The target was the energy transducer TonB from Prosthecochloris.

Target sequence: MEHQKYYPRMAKRLSHEGVVHLKLVIAANGSIAELKLLMSSGYSSLDNAALEAVKKAAPFPDPQGYDRKDIALTIPLSYSLY

Starting nanobody (numbered sequentially along the chain): QVQLQESGGGLVQAGGSLRLSCAASGHISSIKIMGWFRQAPGKEREFVGAIRLGSGKTSYADSVKDRFTISRDNAKNTVYLEMNNLKPEDTAVYYCAAAKLNISYSTFAILYNYWGQGTQVTVSS

Here is the predicted structure of the unmutated complex.
């Protein structure tokens, strides 16, 4: 298994796993216009890690210029020790 | 910060095979997913397939499932797209992409932070 550096240390120690569902709205310039938790994984450590991971991944540039409008997505971030 | 370089494109007859390579360099420790997209003239860029670098799990668009295979060489920071039984409909510019997010599915181009310049694949009938 590859490194799981994105995994919160406490959640890794306690073997917490789950999927965090987030609403993400990306503005035309690639910045985050909205980010919120839609469905908890059941563990706050994983939920917070997912929110932080999205914040750190920004900006989301679109070099092809697909759309000048905000893009709304529901994204699942999976946390699995396997 | 991350550079992606595709290679291996070209002209191939229908039914043939071709293997594309994508070498990643720069701040590669931040990347969680590498994927392939393609764009035919006049069409939007579409998802082909992706590999999660942590688990090695792959996913593919339905149109290429069972014909295309993604693999990787972690020592060379390179992913491959092996394309078999090629069809004229596979003709496109193929782009390698990399994402910092480790999402459950990786079909949305907007979520990929880094993109290669593309390599042309032409499948003649």
């Amino acid at each position: 298994m590859e490194h799981q550096k994105y995994y919160p240390r406490m959640a890794k120690r306690l073997s917490h796993e789950g999927v965090v569902h987030l609403k993400l709205v990306i503005a035309a310039n690639g910045s985050i216009a909205e980010l919120k938790l839609l469905m908890s994984s059941g563990y706050s450590s994983l939920d917070n890690a997912a929110l932080e991971a999205v914040k750190k991944a920004a900006p989301f540039p679109d070099p092809q210029g697909y759309d000048r409008k905000d893009i709304a997505l529901t994204i699942p971030l999976s946390y699995s020790l396997y | 910060q991350v550079q992606l370089q595709e290679s291996g494109g070209g002209l191939v007859q229908a039914g043939g095979s071709l293997r594309l390579s994508c070498a990643a360099s720069g701040h590669i420790s931040s990347i969680k997913i590498m994927g392939w997209f393609r764009q035919a003239p006049g069409k939007e860029r579409e998802f082909v397939g992706a590999i999660r670098l942590g688990s090695g799990k792959t996913s593919y668009a339905d149109s290429v499932k069972d014909r295309f295979t993604i693999s990787r060489d972690n020592a060379k920071n390179t992913v491959y797209l092996e394309m078999n039984n090629l069809k004229p409909e596979d003709t496109a510019v193929y782009y390698c992409a990399a994402a910092k997010l480790n999402i459950s599915y990786s079909t949305f181009a907007i979520l990929y932070n880094y993109w290669g310049q593309g390599t042309q694949v032409t499948v003649s009938s």

Every structure and every effect on binding described here was predicted by computation, not measured.

## Variant 1: Y112I

Y112I was expected to help, and it became the best design so far. In the binder's CDR3, Tyr112 had only grazed target Pro61, and the smaller isoleucine brushed Phe60 and Pro61. The pose shifted, bringing binder Leu111 against target Leu24 and Ile75, and binder Asn113 against Phe60, while binder Tyr105 and Ile110 lost some packing. The benefit may have come from reseating the neighbours.

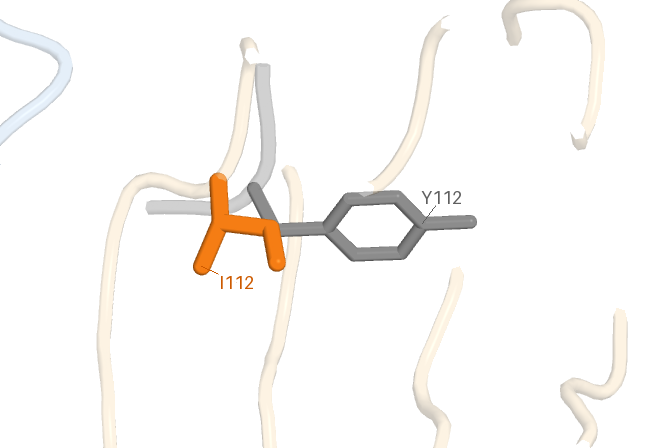
Y112I, with the old side chain gray and the new one orange; target residues, blue in close-ups, were too distant to draw. In every panel, a dashed line is a polar contact in that particular model; some don't hold up in repeat predictions, and the text doesn't count them.

## Variant 2: I110M+N113D

I110M+N113D was expected to hurt badly. Binder Ile110 had rested lightly against target Ile26, Phe60, Ile71 and Leu73, while binder Asn113 hydrogen-bonded to the backbone of target Ala57 and Pro59. The variant could not be placed reliably. Aspartate lacks asparagine's hydrogen-bond donor, a plausible cause, although the methionine may also have mattered.

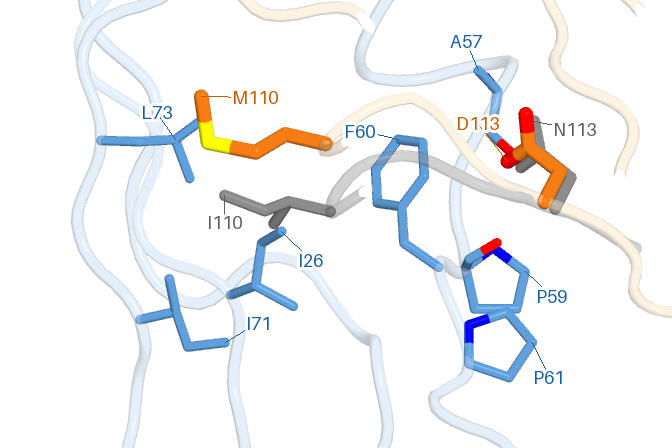
I110M+N113D laid onto the earlier pose, near target Ile26, Ala57, Pro59, Phe60 and Ile71.

## Variant 3: K57R

K57R was predicted to make no real difference and was not kept. Neither lysine nor arginine at this CDR2 position held a contact with the target. The swap preserved the positive charge, and added packing between binder Leu111 and target Leu73 brought no evident benefit.

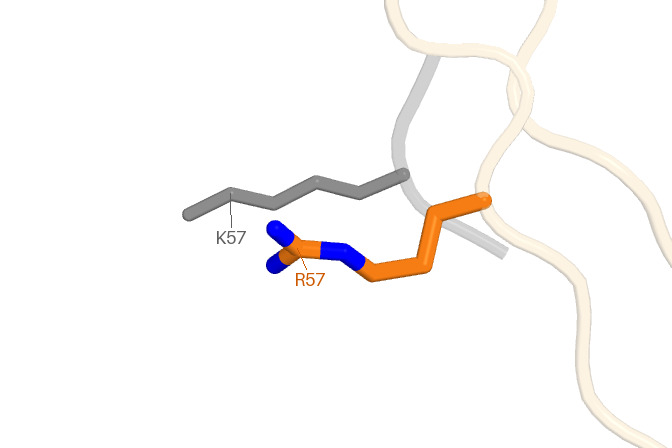
K57R, with no target residue near enough to draw.

## Variant 4: K32Y+G54R

With K32Y+G54R, expected binding stayed about level, so the pair was set aside. In CDR1, tyrosine removed a positive charge beside target Lys5, kept the packing there and hydrogen-bonded to that residue's backbone. In CDR2, Arg54 lay against target Glu2 and bonded to it through its own backbone. These contacts looked favorable and did not explain the flat result.

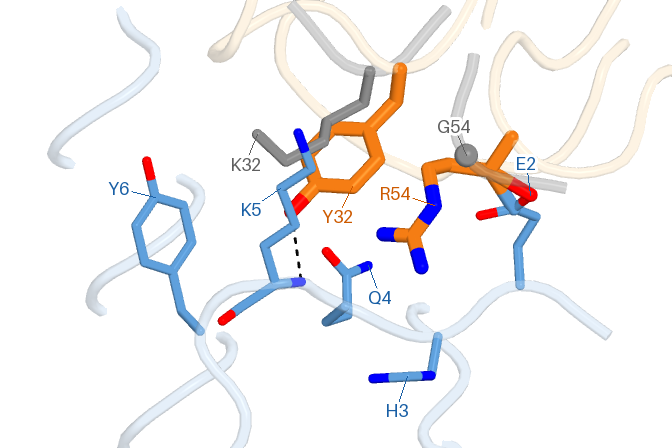
K32Y+G54R beside the target stretch from Glu2 to Tyr6.

## Variant 5: M34V+F108L

M34V+F108L was expected to help, and both mutations joined Y112I in the best design so far. Neither binder position, 34 in CDR1 or 108 in CDR3, touched the target consistently before or after. Elsewhere, binder Thr107 and Leu111 gained packing against target Leu73, and binder Ile110 against Ile71, though Leu111 let go of target Leu24. The effect was probably indirect and could not be assigned to either mutation.

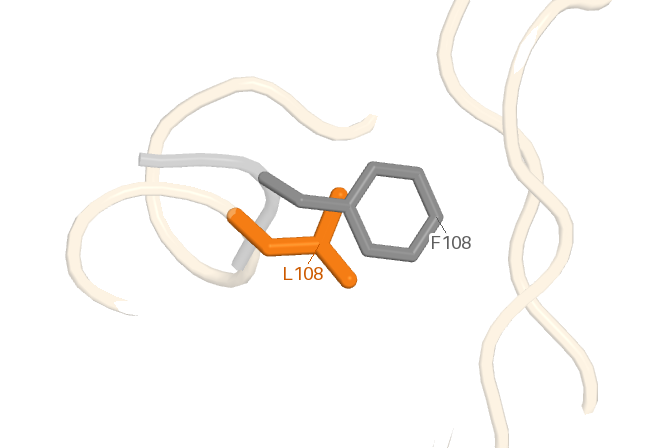
F108L, with no target residue within drawing range.

## Variant 6: K57R+I103L

Combining K57R+I103L was expected to hurt. Both binder positions lacked stable target contacts with either side chain, so the interface offered no explanation. The earlier neutral result for K57R cast suspicion on I103L in CDR3, but that mutation was not tested alone.

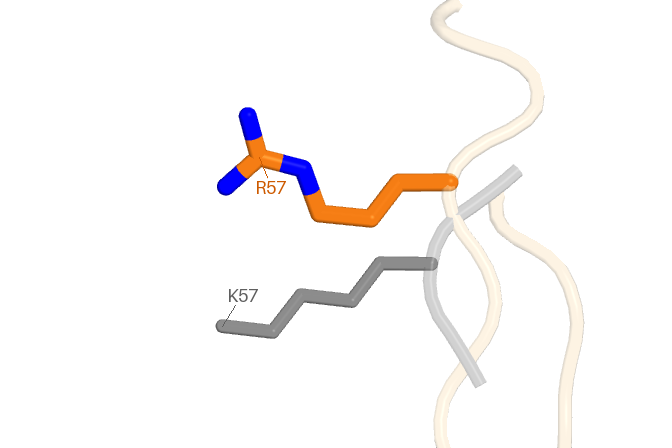
The K57R mutation, with no target residue close enough to appear.

## Variant 7: G54R

On its own, G54R was expected neither to help nor to hurt, and it was not retained. Arginine reached target His3, where the binder's glycine had made no lasting contact. Meanwhile binder Thr107 came away from target Leu73, so the gain and loss may have cancelled.

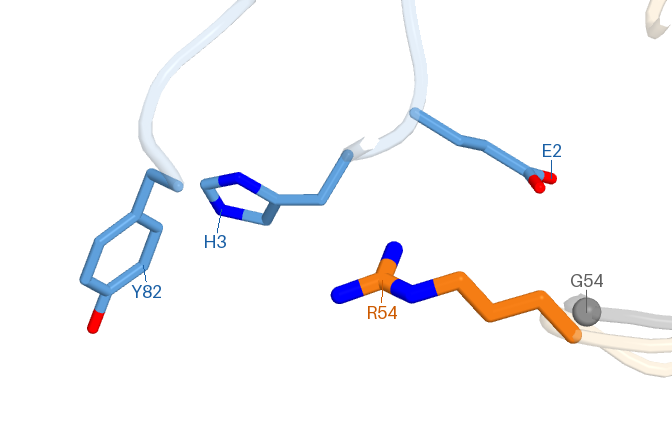
G54R with target Glu2, His3 and Tyr82.

## Variant 8: I103L+S106V

I103L+S106V was expected to hurt severely. Neither CDR3 position had engaged the target, and afterwards Leu103 merely grazed target Pro76. The pose shifted, giving binder Ser104 a backbone hydrogen bond with Pro76, but the salt bridge from binder Arg45 to target Asp62 broke. Binder Thr107 and Asn113 also lost their packing against target Leu73 and Phe60, respectively, in what appeared to be a poor trade.

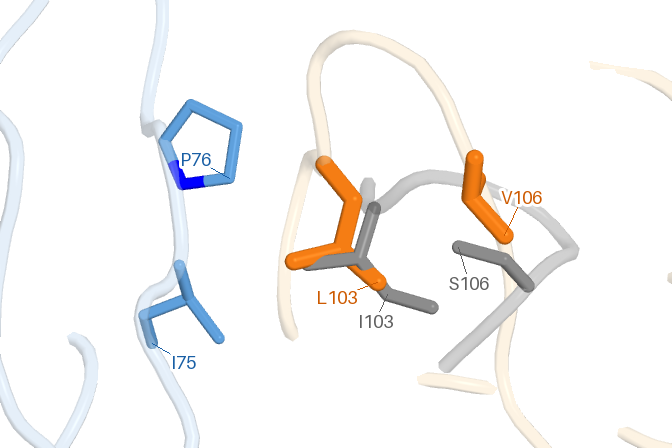
I103L+S106V near target Ile75 and Pro76.

## Variant 9: L101V+L111Y

The prediction for L101V+L111Y was that it would hurt greatly. Binder Leu101 had nestled against target Ala53, Val54, Ala57 and Phe60, and binder Leu111 against Phe60, Leu73 and Ile75. The nanobody adopted a different pose, with Val101 disengaged and Tyr111 just skimming target Ala57 and Pro61. A shorter side chain at one site and a bulkier, more polar one at the other probably spoiled the hydrophobic fit.

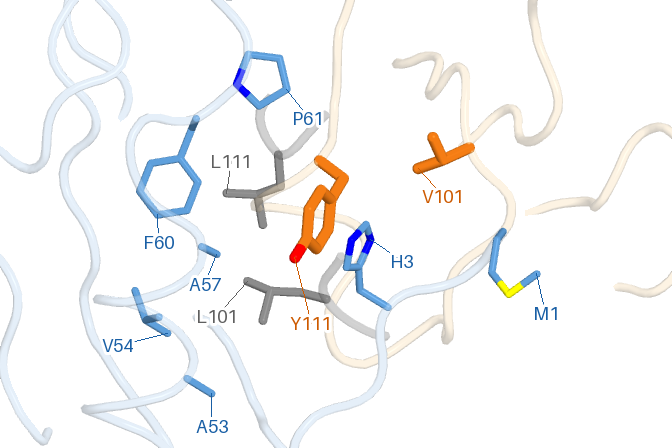
L101V+L111Y with target residues including Ala53, Val54, Ala57, Phe60 and Pro61.

## Variant 10: R52N

R52N was expected to hurt. It replaced a long, positive CDR2 side chain with a short, neutral one. Neither made a persistent target contact in these models, so the contacts left the loss unexplained.

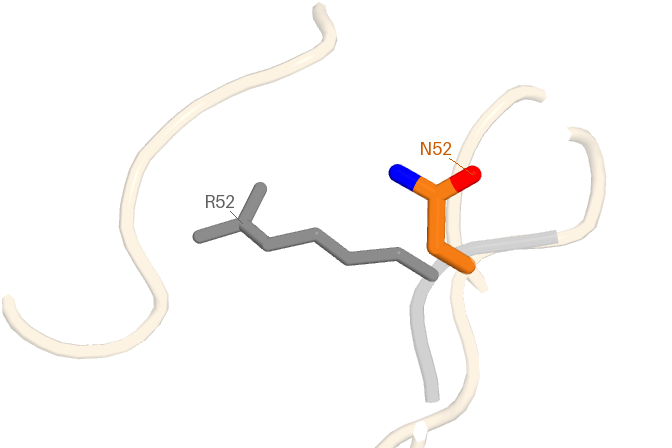
R52N, with no target residue close enough to show.

## Variant 11: K100W+L111V

Together, K100W+L111V were expected to hurt heavily, and no dependable pose emerged. Binder Lys100 had leaned on target Ala57, and binder Leu111 on Phe60, Leu73 and Ile75. Tryptophan may have crowded the target helix, or valine may have been too short to reach the strands.

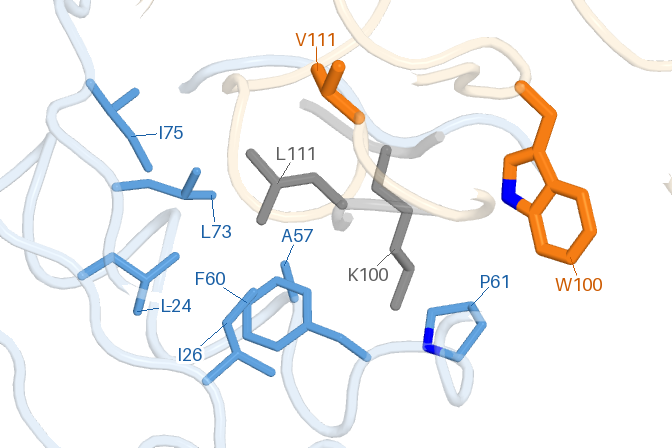
K100W+L111V with target Leu24, Ala57, Phe60, Leu73 and Ile75 among the residues drawn.

## Variant 12: N102Y+T107I

N102Y+T107I was expected to hurt a great deal. In CDR3, Asn102 had lightly touched target His3 and Gln4, and Thr107 had packed against target Leu73. Both small polar side chains became larger and more hydrophobic, but without a trustworthy model of the complex the cause remained open.

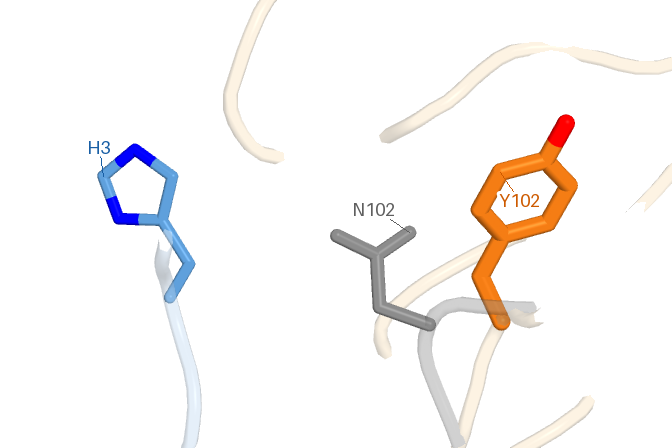
N102Y superimposed on the earlier pose, beside target His3.

## Variant 13: K32S+G54R

K32S+G54R was expected to help, and both mutations entered the best design so far. Binder Lys32 had packed against target Lys5; serine gave up that contact, and binder Arg54 took it over. Separating two lysines may have eased repulsion, although arginine is also positive. Since G54R had been neutral alone and, on an earlier background, with K32Y, the benefit seemed to depend on serine or on this particular pairing.

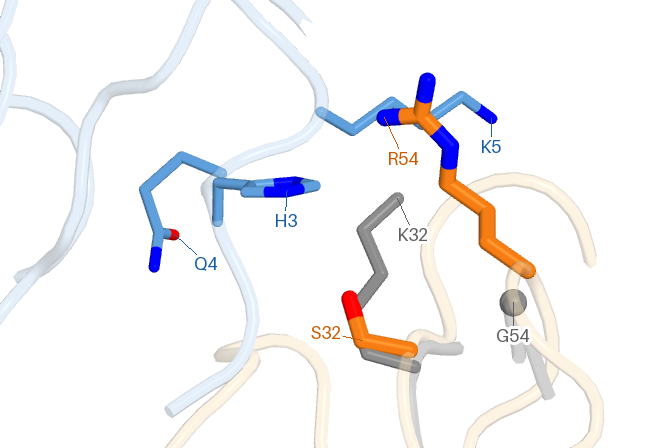
K32S+G54R near target His3, Gln4 and Lys5.

## Variant 14: T107F+I112V

T107F+I112V left predicted binding essentially unchanged and was not carried forward. Binder Phe107 spread along the target from Leu73 to Pro76, where threonine had met only Leu73. Binder Val112, like isoleucine, stayed at the edge of target Phe60 and Pro61. Broader packing did not give this pair an advantage.

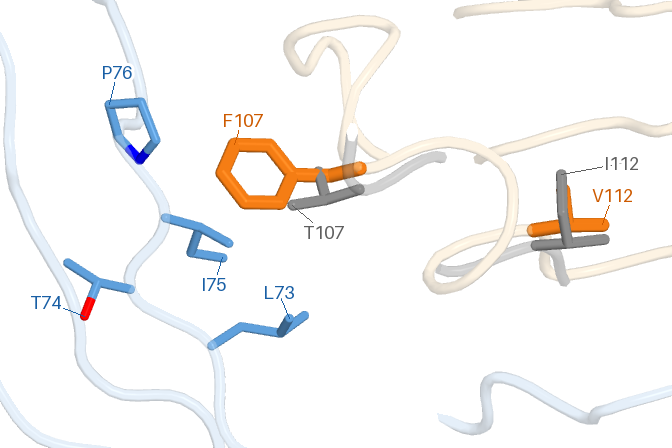
T107F+I112V with target Leu73, Thr74, Ile75 and Pro76.

## Variant 15: S29E+S55D

Introducing S29E+S55D was expected to hurt. The backbone of binder Ser29 had hydrogen-bonded to target Lys5, and binder Ser55 had brushed target Glu2. Both contacts disappeared, although binder Leu111 picked up target Ile75. The lost bond, or repulsion between the new aspartate and Glu2, could have been responsible.

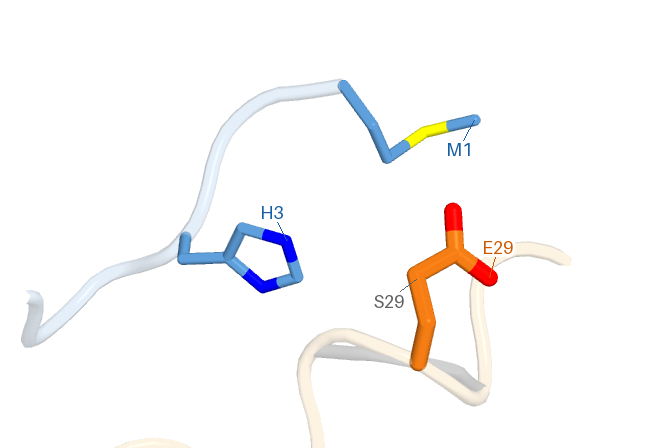
S29E beside target Met1 and His3.

## Variant 16: N113L

The single mutation N113L was expected to hurt sharply. Binder Asn113 had hydrogen-bonded to the backbone of target Ala57 and Pro59 while resting on Phe60. Leucine is similar in size but cannot make those bonds, and the variant found no convincing pose. This suggested that the amide was an anchor, consistent with the earlier variant containing N113D.

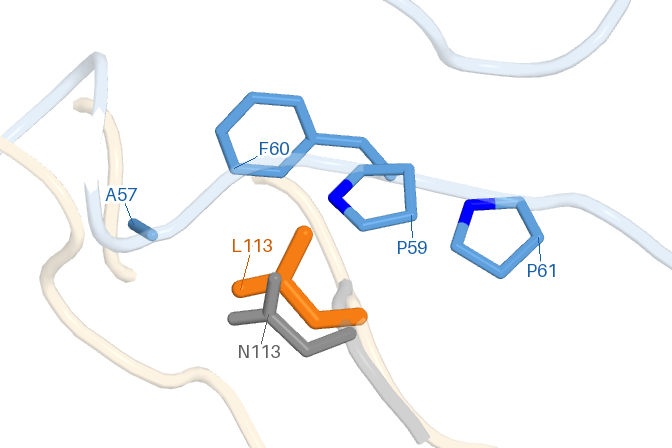
N113L placed on the earlier pose, with target Ala57, Pro59, Phe60 and Pro61.

## Variant 17: R52W+L111F

R52W+L111F was expected to hurt substantially. In the best design so far, binder Arg52 formed a salt bridge with target Glu2, and tryptophan lost that contact. Binder Phe111 kept leucine's partners, target Phe60 and Leu73, and added Leu24 and Ile75. The missing charge pair may have outweighed this packing, or the ring may have fitted poorly.

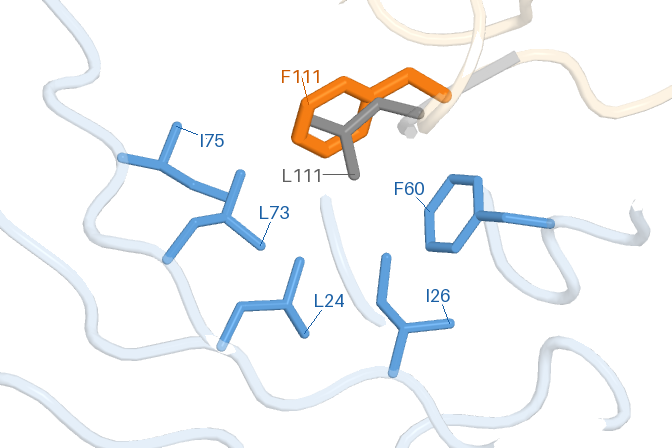
L111F among target Leu24, Ile26, Phe60, Leu73 and Ile75.

## Variant 18: R52N+S104V

As a pair, R52N+S104V was expected to hurt badly. Binder Asn52 lost the salt bridge to target Glu2, while binder Val104 gained packing against target Pro76. The pose shifted, breaking the framework's links from Arg45 to target Asp62 and from Trp115 to the backbone of target Pro61. The new hydrophobic contact apparently could not replace these polar ones.

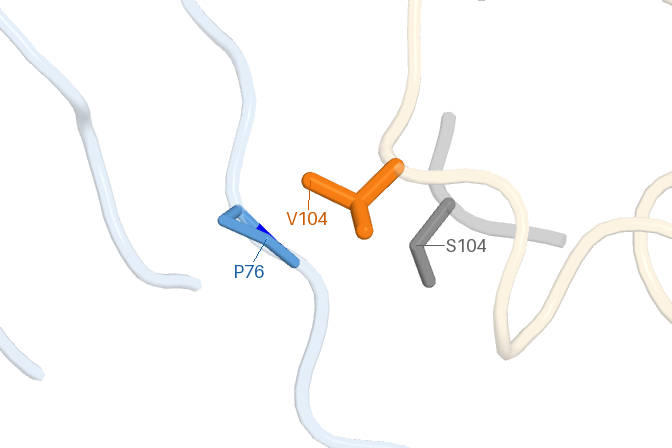
S104V next to target Pro76.

## Variant 19: L101V

L101V alone was expected to hurt severely. Binder Leu101 had covered Ala53, Val54 and Ala57 on the target helix, along with Phe60, whereas valine left that patch and met target Leu77. Both side chains are hydrophobic, so leucine's reach and shape were probably what mattered.

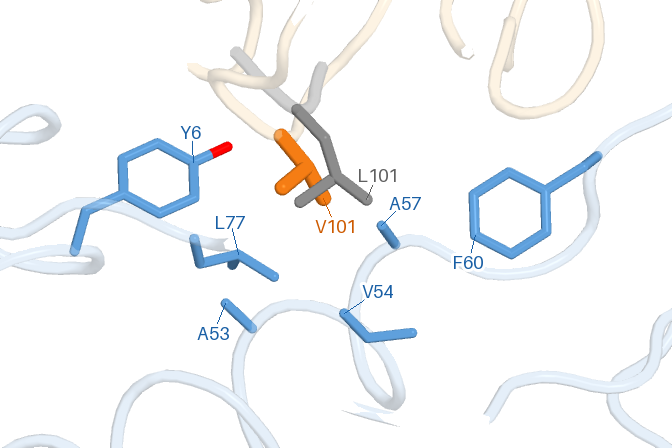
L101V with target Tyr6, Ala53, Val54, Ala57, Phe60 and Leu77.

## The overall best design

The best design came from variant 13 and carried K32S+M34V+G54R+F108L+Y112I. It was expected to bind far better than the starting nanobody, with moderate confidence in its modelled interface.

Final sequence: QVQLQESGGGLVQAGGSLRLSCAASGHISSISIVGWFRQAPGKEREFVGAIRLRSGKTSYADSVKDRFTISRDNAKNTVYLEMNNLKPEDTAVYYCAAAKLNISYSTLAILINYWGQGTQVTVSS

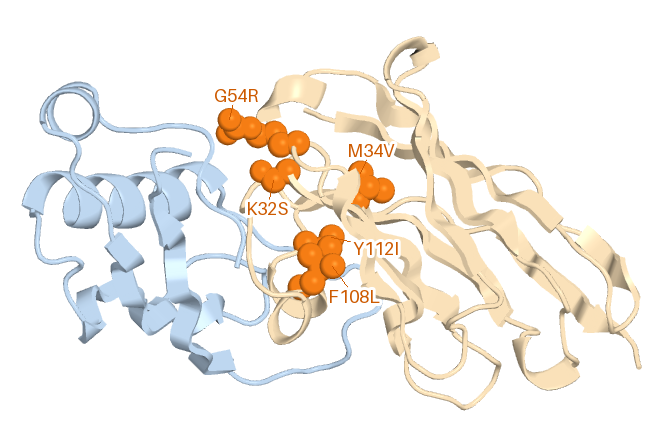
The whole final complex, with the target pale blue, the binder pale orange and the side chains that differ from the start as orange spheres.

## What this target wanted from a binder

The predictions favored a CDR3 fitted closely around target Phe60. On the binder, that meant leucine at 101 against the target helix and asparagine at 113 bonding to the target backbone, each supported by a single mutation. Leucine at 111, against target Phe60 and Leu73, also seemed preferred, though it was only changed in pairs. Binder Lys100, Thr107 and Ile110 extended the packing to target Ala57, Leu73 and Ile71, respectively.

Around this core, the models favored polar partners: binder Arg45 and Arg52 for target Asp62 and Glu2, binder Trp115 for the backbone of target Pro61, and binder Ser29 and Asn102 for the target's N-terminal stretch. They also preferred the binder with isoleucine over tyrosine at 112, Val34 paired with Leu108, and Ser32 paired with Arg54.

The predictions argued against shortening binder Leu101, removing the amide at 113 or replacing Arg52. Extra packing near target Pro76 never came with a predicted gain, and variants that acquired it while losing the framework's polar contacts fared far worse.